The target was a bacterial response regulator receiver domain-containing protein: MSLYRTILLVDDDKEDQEIFRDAIEEVDTSVHCLCANNGEEALVLLSNDITAQPDLLFIDLNMPRLNGKQVLQEIKKQPHLDGIPVIMYSTFFGEADIAEITAAGAVHHMIKPTKFADLCESLERILATRW

The starting binder was a nanobody, numbered sequentially along its chain: QVQLQESGGGLVQAGGSLRLSCAASGRLFSKHSIGWFRQAPGKEREFVTAIDVTGGTTNYADSVKGRFTISRDNAKNTAYLQMNSLKPEDTAVYYCAGKYMGMSEDEEDFDYWGQGTQVTVSS

The predicted pose of the binder on its target:
Amino acid sequence: MSLYRTILLVDDDKEDQEIFRDAIEEVDTSVHCLCANNGEEALVLLSNDITAQPDLLFIDLNMPRLNGKQVLQEIKKQPHLDGIPVIMYSTFFGEADIAEITAAGAVHHMIKPTKFADLCESLERILATRW
Amino acid sequence: QVQLQESGGGLVQAGGSLRLSCAASGRLFSKHSIGWFRQAPGKEREFVTAIDVTGGTTNYADSVKGRFTISRDNAKNTAYLQMNSLKPEDTAVYYCAGKYMGMSEDEEDFDYWGQGTQVTVSS
């Protein structure tokens, strides 16, 4: 049972976007999944009054120009966006990365699973969690 | 949730034929490659054959090559295993499995599994 209606994934890898979108559909077809290719695109999307506002964000840690930590920081600076839970989503997290994203206000971090079924299982738990 | 169900198993004499079906529920069947595995009594589960998401590429274990044919019909959410020239050594429980996108021969890579259907080949 999903507690969220609109999710935004920020990830520059189109294949990862497709996998994530398919996994959300597998878990709950009523959840709207938006994707942004980079931090700049994500911030435009979050500023758009006519777009359904995301109520949960997944942000890839490593992206060119405006990396995931910078995107997280920019979102948390804005009072109207600060309340949206942010989960960091990466193939790898170092100890310094975890400390920095936690201090910046991420509610969770997860390693990108290699199996589709594992991604679905993780997303099912996350969408049922009040962050 | 993808669910897979095998059918078409049974008892057949050596030299005979059977056709197994693997029916899938869910919207993502066409996004999954399909594999068939089998497990004989007292043995490890082994790879039999696989087919890619479009049906354009197939792979067969050496022991079944030339005798077995895998196919799929994405409009019907179903994959098939045609088994000809059956041997007593083919006796096993046959499982279909689905893997998101790319093909594999390794059972650990597969996301979803059916319950299995028994094939018994008498001498």
């Amino acid at each position: 049972m999903s507690l969220y209606r609109t999710i935004l994934l920020v990830d520059d890898d189109k294949e990862d976007q497709e996998i994530f979108r398919d996994a959300i559909e597998e878990v709950d077809t009523s959840v709207h999944c938006l994707c942004a290719n980079n931090g700049e695109e994500a911030l435009v999307l979050l500023s758009n009054d006519i777009t359904a506002q995301p109520d949960l964000l997944f942000i890839d840690l490593n992206m060119p120009r405006l990396n995931g930590k910078q995107v997280l920081q920019e979102i948390k600076k804005q009072p109207h966006l600060d309340g949206i839970p942010v989960i960091m989503y990466s193939t790898f997290f170092g100890e310094a990365d975890i400390a920095e994203i936690t201090a910046a206000g991420a509610v969770h971090h997860m390693i990108k699973p290699t199996k589709f079924a594992d991604l679905c299982e993780s997303l099912e738990r996350i969408l049922a969690t009040r962050w | 949730q993808v669910q897979l169900q095998e059918s078409g198993g049974g008892l057949v004499q050596a030299g005979g034929s059977l056709r197994l079906s693997c029916a899938a529920s869910g919207r993502l069947f066409s996004k999954h490659s399909i594999g068939w595995f089998r497990q004989a009594p007292g043995k490890e589960r082994e790879f039999v054959t696989a087919i890619d998401v479009t049906g354009g590429t197939t792979n067969y274990a050496d022991s079944v090559k030339g005798r077995f044919t895998i196919s799929r019909d994405n409009a019907k959410n179903t994959a098939y295993l045609q088994m000809n020239s059956l041997k007593p050594e083919d006796t096993a429980v046959y499982y279909c499995a689905g893997k998101y996108m790319g093909m594999s021969e390794d059972e650990e890579d597969f996301d979803y599994w059916g319950q299995g259907t028994q094939v018994t080949v008498s001498s």

Every structure and effect reported here came from computational prediction, not measurement.

The first candidate changed binder histidine 32 to tyrosine in CDR1, where the histidine rested against target Phe116. With this edit, predicted binding got better. Tyr32 kept that contact, while binder Leu28 and Tyr112 lost theirs with the same residue. The larger ring may have covered the hydrophobic side chain better. The edit was kept.

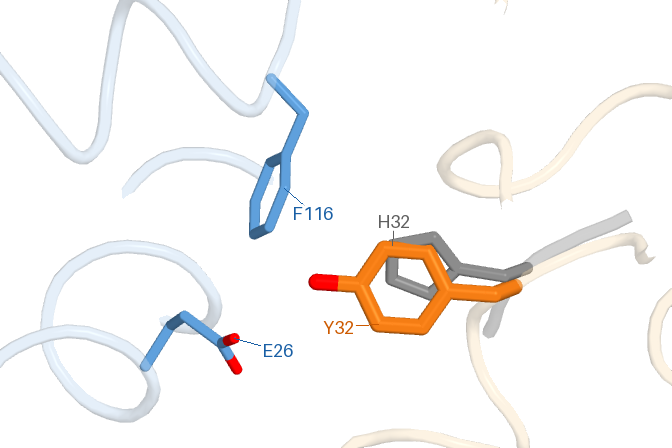
Histidine 32 to tyrosine near target Glu26 and Phe116, with the old side chain gray, the new one orange and target residues blue. Each close-up shows one of several predicted models, with close polar atoms joined by dashes; the description keeps to bonds found in a majority of the models.

Next came arginine 27 to tyrosine in CDR1 and phenylalanine 110 to arginine in CDR3. Arg27 had formed a salt bridge with target Glu25 and touched Thr29; Phe110 had made a backbone hydrogen bond to target Lys115. The mutant was expected to bind about as well as the best design so far. Tyr27 lay against target Glu26 and Thr29, with a backbone hydrogen bond to the former, and Arg110 preserved its backbone bond. Gains and losses may have cancelled, and neither edit was kept.

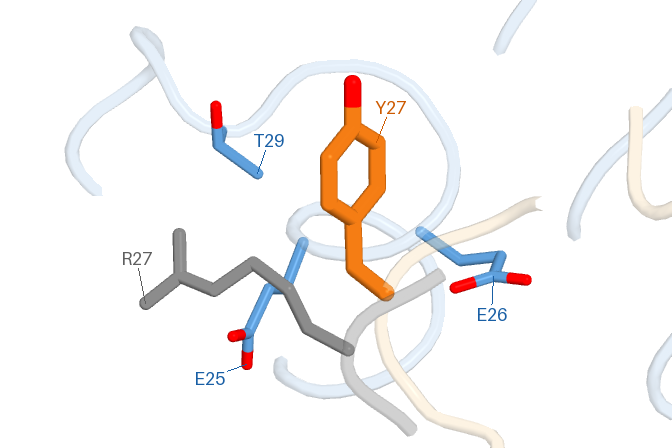
Arginine 27 to tyrosine, with target Glu25, Glu26 and Thr29.

The third candidate combined leucine 28 to tyrosine in CDR1 with tyrosine 100 to arginine in CDR3. Leu28 had touched target Asp22 and Glu26; Tyr100 had nestled against target Ile19, Asp22 and Phe116, hydrogen bonding to the aspartate. After these edits, computed affinity was far lower. Tyr28 hydrogen bonded to target Glu25, and Arg100 paired with target Asp22 and touched Phe116 but left Ile19. New polar contacts apparently could not replace the lost packing, though neither edit could be blamed alone.

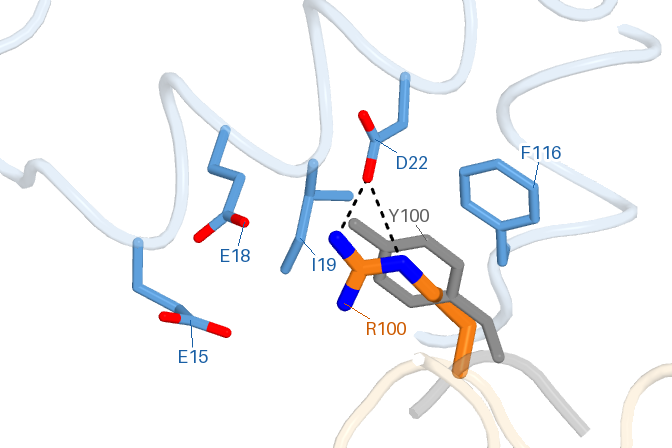
Tyrosine 100 to arginine, with target Glu15, Glu18, Ile19, Asp22 and Phe116.

Lysine 31 to tyrosine in CDR1 was paired with tyrosine 100 to leucine. Lys31 had formed salt bridges with target Glu18 and Asp22, beside the patch covered by binder Tyr100. The modelled complex held together far less tightly than with the best design so far. No reliable pose emerged, so the loss could not be traced to particular contacts.

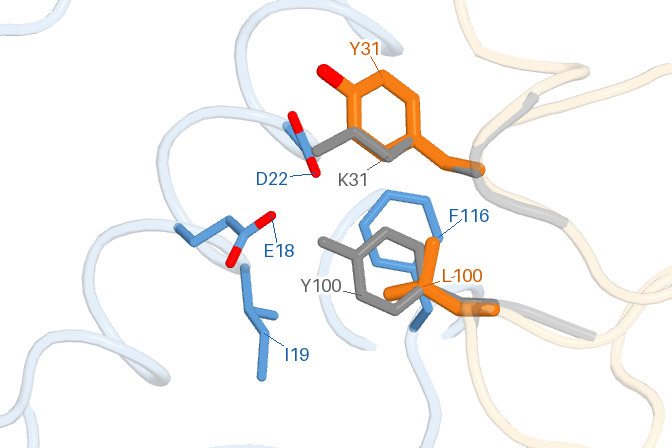
Lysine 31 to tyrosine and tyrosine 100 to leucine, laid onto the earlier pose, with target Glu18, Ile19, Asp22 and Phe116.

The fifth candidate changed tyrosine 32 to aspartate, replacing the ring against target Phe116. This variant was predicted to bind far worse. Asp32 made no lasting contact with the target. A short, negative side chain probably suited neither the phenylalanine nor the acidic surface nearby, and Tyr32 stayed.

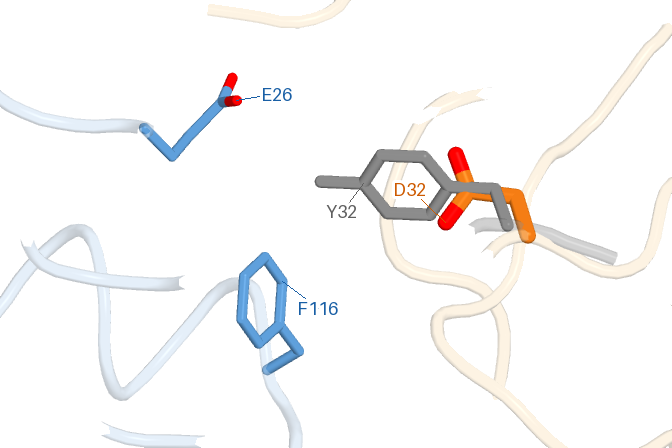
Tyrosine 32 to aspartate, with target Glu26 and Phe116.

Tyrosine 100 to phenylalanine retained the ring that met target Ile19 and Phe116, without the hydroxyl available to target Asp22. Here, predicted binding got far worse. The binder could not be placed with confidence. Since only the hydroxyl differed, its hydrogen bond was probably an important anchor.

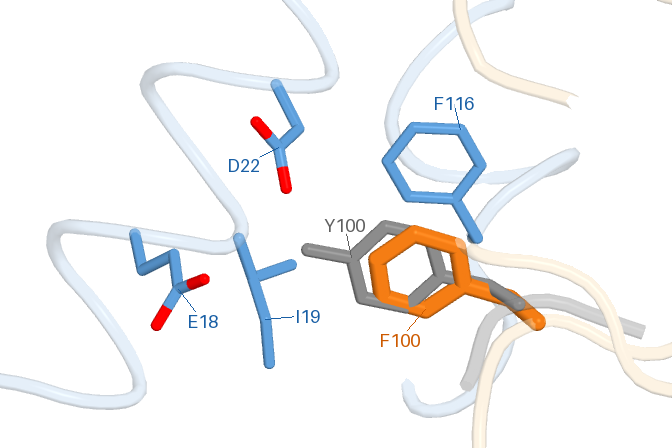
Tyrosine 100 to phenylalanine, with target Glu18, Ile19, Asp22 and Phe116.

The seventh candidate carried lysine 31 to isoleucine and, in CDR3, aspartate 111 to tyrosine. Lys31 had bridged target Glu18 and Asp22; Asp111 had sat against target Phe116 and Ala117, hydrogen bonding to their backbone. The mutant was expected to bind far less avidly than the best design so far. Its pose was uncertain, and removing either polar anchor could have been responsible.

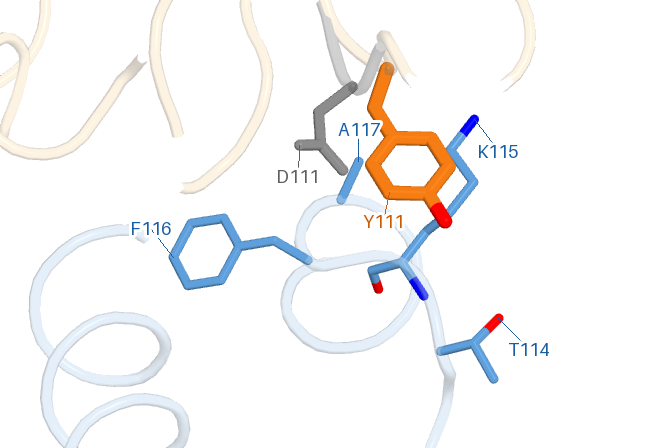
Aspartate 111 to tyrosine, laid onto the earlier pose, with target Thr114, Lys115, Phe116 and Ala117.

Lysine 99 to leucine altered a CDR3 residue with no consistent target contact. After the edit, computed affinity was about the same. Leu99 did not engage the target either, which likely explained the indifference, although binder Gln1 gained a contact with target Glu26. The edit was not kept.

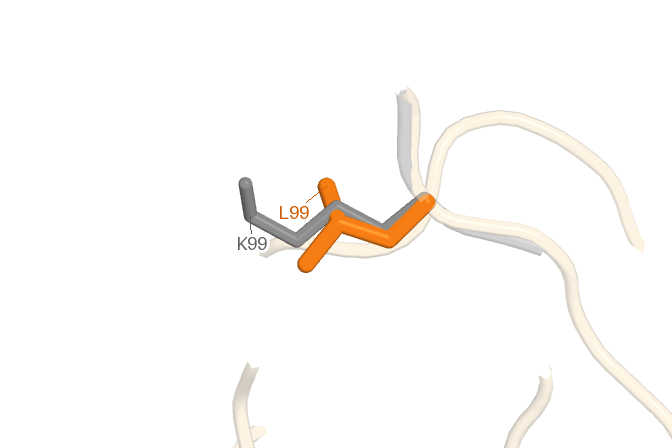
Lysine 99 to leucine, with no target residue close enough to draw.

The ninth candidate joined arginine 27 to proline with tyrosine 32 to aspartate. Arg27 had engaged target Glu25 and Thr29, and Tyr32 target Phe116. The modelled complex was far less tight than that of the best design so far. Pro27 touched target Glu25 without a salt bridge, and Asp32 again found no partner. The aspartate alone had already caused a large drop, so the proline's effect remained unclear.

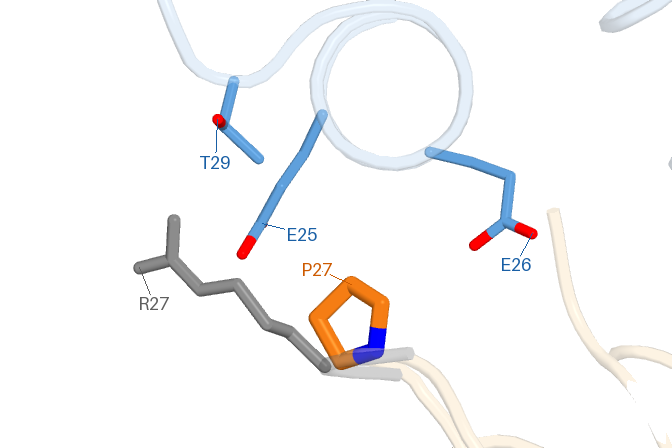
Arginine 27 to proline, with target Glu25, Glu26 and Thr29.

Methionine 101 to lysine changed a CDR3 residue that had no stable hold on the target. This variant was predicted to bind about the same. Lys101 gained a salt bridge with target Glu18, perhaps worth little more than the cost of stripping water from both charges. Met101 stayed.

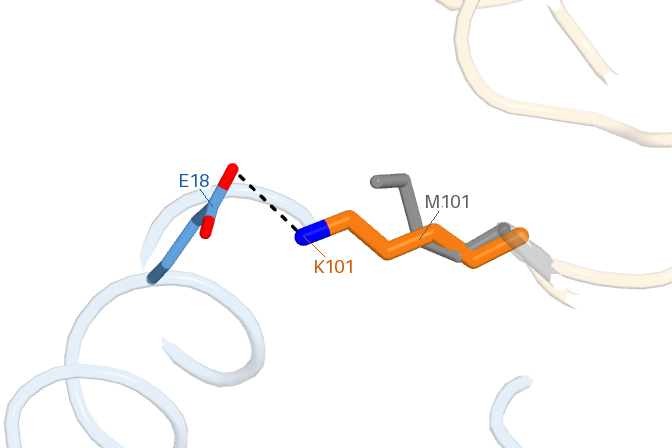
Methionine 101 to lysine, with target Glu18.

The next candidate changed aspartate 111 to glutamate and tyrosine 112 to asparagine in CDR3. Asp111 had held the backbone of target Phe116 and Ala117, and Tyr112 had touched that alanine. With this pair, predicted binding got worse. Glu111 held only target Ala117, Asn112 lost contact, and binder Phe110 lost its backbone bond to target Lys115. The longer acid may have fitted poorly, but the missing ring could also have mattered.

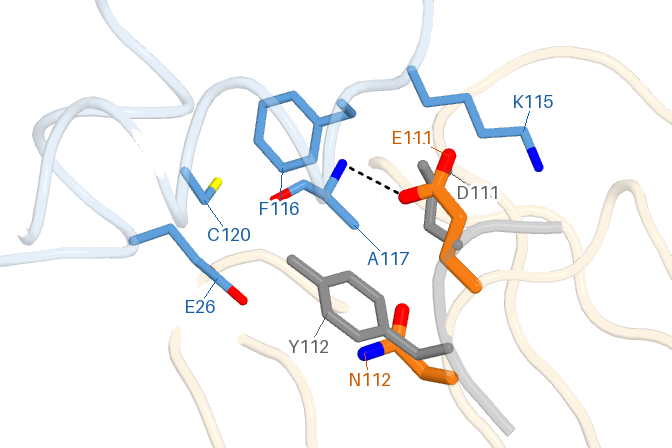
Aspartate 111 to glutamate and tyrosine 112 to asparagine, with target Glu26, Lys115, Phe116, Ala117 and Cys120.

Lysine 31 to histidine replaced the partner of target Glu18 and Asp22. The mutant was expected to bind less avidly than the best design so far. His31 hydrogen bonded to target Asp22 but made no salt bridge. Shorter and mostly neutral, it probably complemented the acidic helix less well.

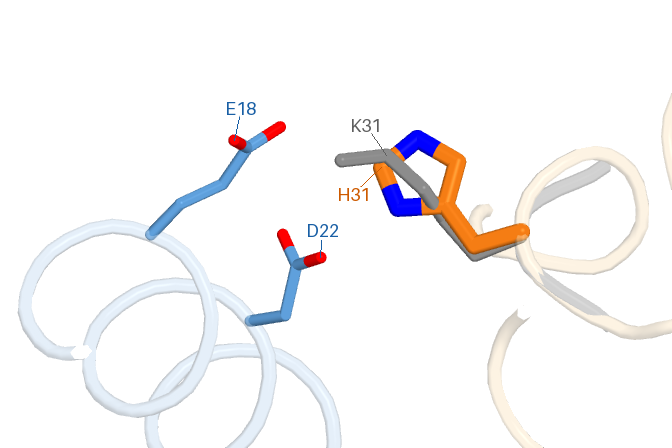
Lysine 31 to histidine, with target Glu18 and Asp22.

The thirteenth candidate combined arginine 27 to tyrosine, isoleucine 34 to methionine in CDR1, and glutamate 107 to proline in CDR3. Of these, only Arg27 had steadily touched the target, at Glu25 and Thr29. After the edits, computed affinity was higher. Tyr27 lay against target Glu26 and Thr29, and both it and binder Leu28 made backbone hydrogen bonds to that glutamate. Met34 and Pro107 made no lasting contact. Similar contacts had brought no gain in the second candidate, so indirect effects on loop shape may have contributed. All three edits were kept.

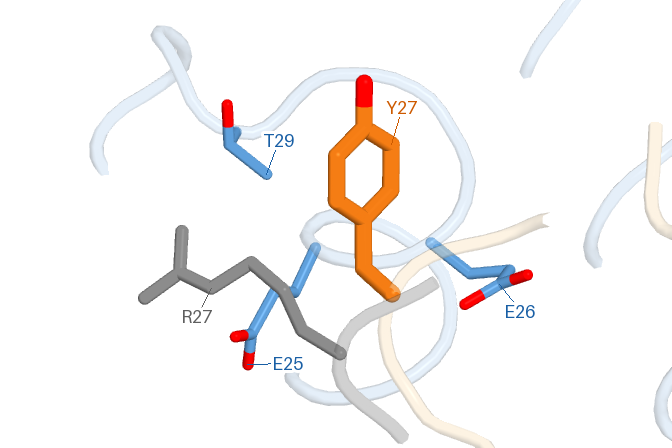
Arginine 27 to tyrosine, with target Glu25, Glu26 and Thr29.

Lysine 31 to threonine changed the residue that still bridged target Glu18 and Asp22 and now also leaned on the latter. The modelled complex was far less tight than that of the best design so far. No dependable pose was found. Threonine presumably lacked the reach and charge to engage those acids.

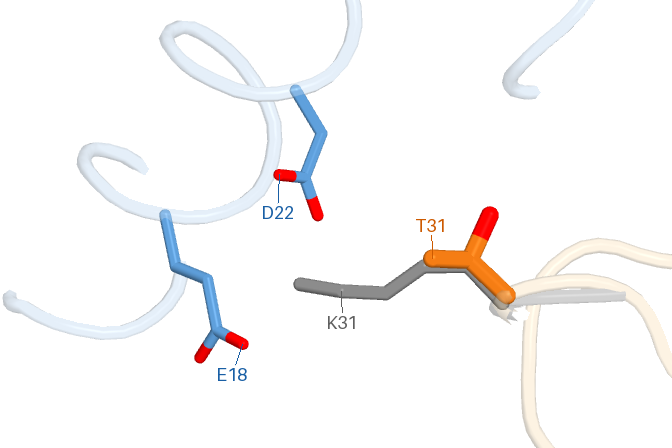
Lysine 31 to threonine, laid onto the earlier pose, with target Glu18 and Asp22.

Tyrosine 27 to arginine put the original residue in place of the ring against target Glu26 and Thr29. This variant was predicted to bind worse. The salt bridge to target Glu25 returned, but binder Val2 lost its packing against target Glu26, and binder Leu28 lost its backbone bond there. This isolated a benefit of Tyr27 in this background, probably from seating CDR1 better, and the tyrosine stayed.

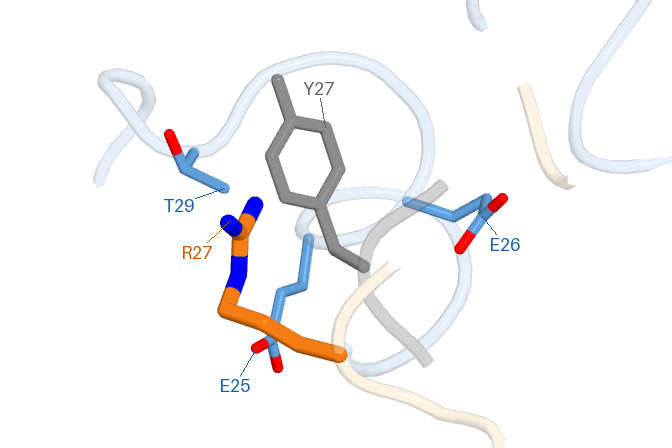
Tyrosine 27 to arginine, with target Glu25, Glu26 and Thr29.

The sixteenth candidate paired glycine 26 to leucine in CDR1 with phenylalanine 110 to lysine. Binder Gly26 had only grazed target Glu26, and Phe110 had made a backbone bond to target Lys115. With these edits, predicted binding got better. Leu26 rested against target Glu26, binder Tyr27 gained contact with target Glu25, and Lys110 retained the backbone bond. Added packing or extra positive charge facing an acidic target may have helped, but the edits were not separated. Both were kept.

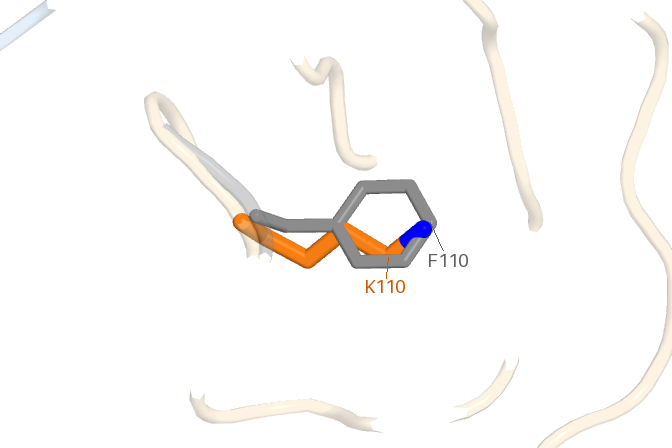
Phenylalanine 110 to lysine, with no target residue close enough to draw.

Tyrosine 100 to asparagine put a small polar residue where the ring had met target Ile19, Asp22 and Phe116. The mutant was expected to bind far less avidly than the best design so far. Its placement was uncertain. Asparagine could form hydrogen bonds, but likely lacked tyrosine's reach and packing surface.

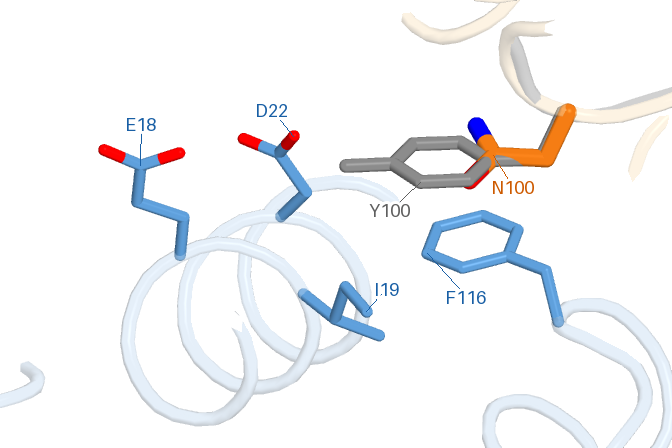
Tyrosine 100 to asparagine, laid onto the earlier pose, with target Glu18, Ile19, Asp22 and Phe116.

The best design overall was the sixteenth candidate, carrying Leu26, Tyr27, Tyr32, Met34, Pro107 and Lys110. It had a confidently modelled interface and was predicted to bind far better than the start: QVQLQESGGGLVQAGGSLRLSCAASLYLFSKYSMGWFRQAPGKEREFVTAIDVTGGTTNYADSVKGRFTISRDNAKNTAYLQMNSLKPEDTAVYYCAGKYMGMSEDPEDKDYWGQGTQVTVSS

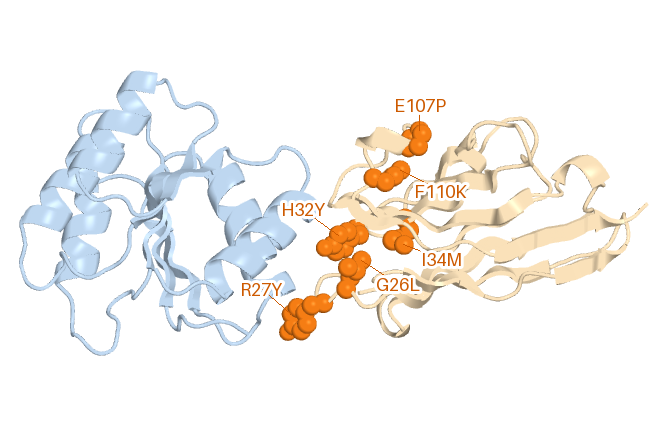
The final complex, with the target pale blue, the binder pale orange and side chains that differ from the start as orange spheres.

The predictions favored a binder that engaged both the target's acidic helix, from Glu18 to Glu26, and its Lys115 to Ala117 stretch. Binder position 100 spanned the two and appeared to need tyrosine, hydroxyl included. Position 31 favored lysine, long and positive, which in the final model paired with target Asp22. Position 32 favored tyrosine against target Phe116, where it finally also hydrogen bonded to target Glu26. Aspartate at 111 suited the backbone of target Phe116 and Ala117, although it was only ever replaced alongside another edit.

Around this core, the predictions favored tyrosine over arginine at binder position 27, flanked by leucines that lay against the helix but were never tested singly. Position 110 bonded through its backbone and accepted aromatic or positive side chains. The edits to avoid were shortening or neutralizing binder Lys31, placing aspartate at 32 and replacing Tyr100. An added salt bridge did not by itself improve predicted binding.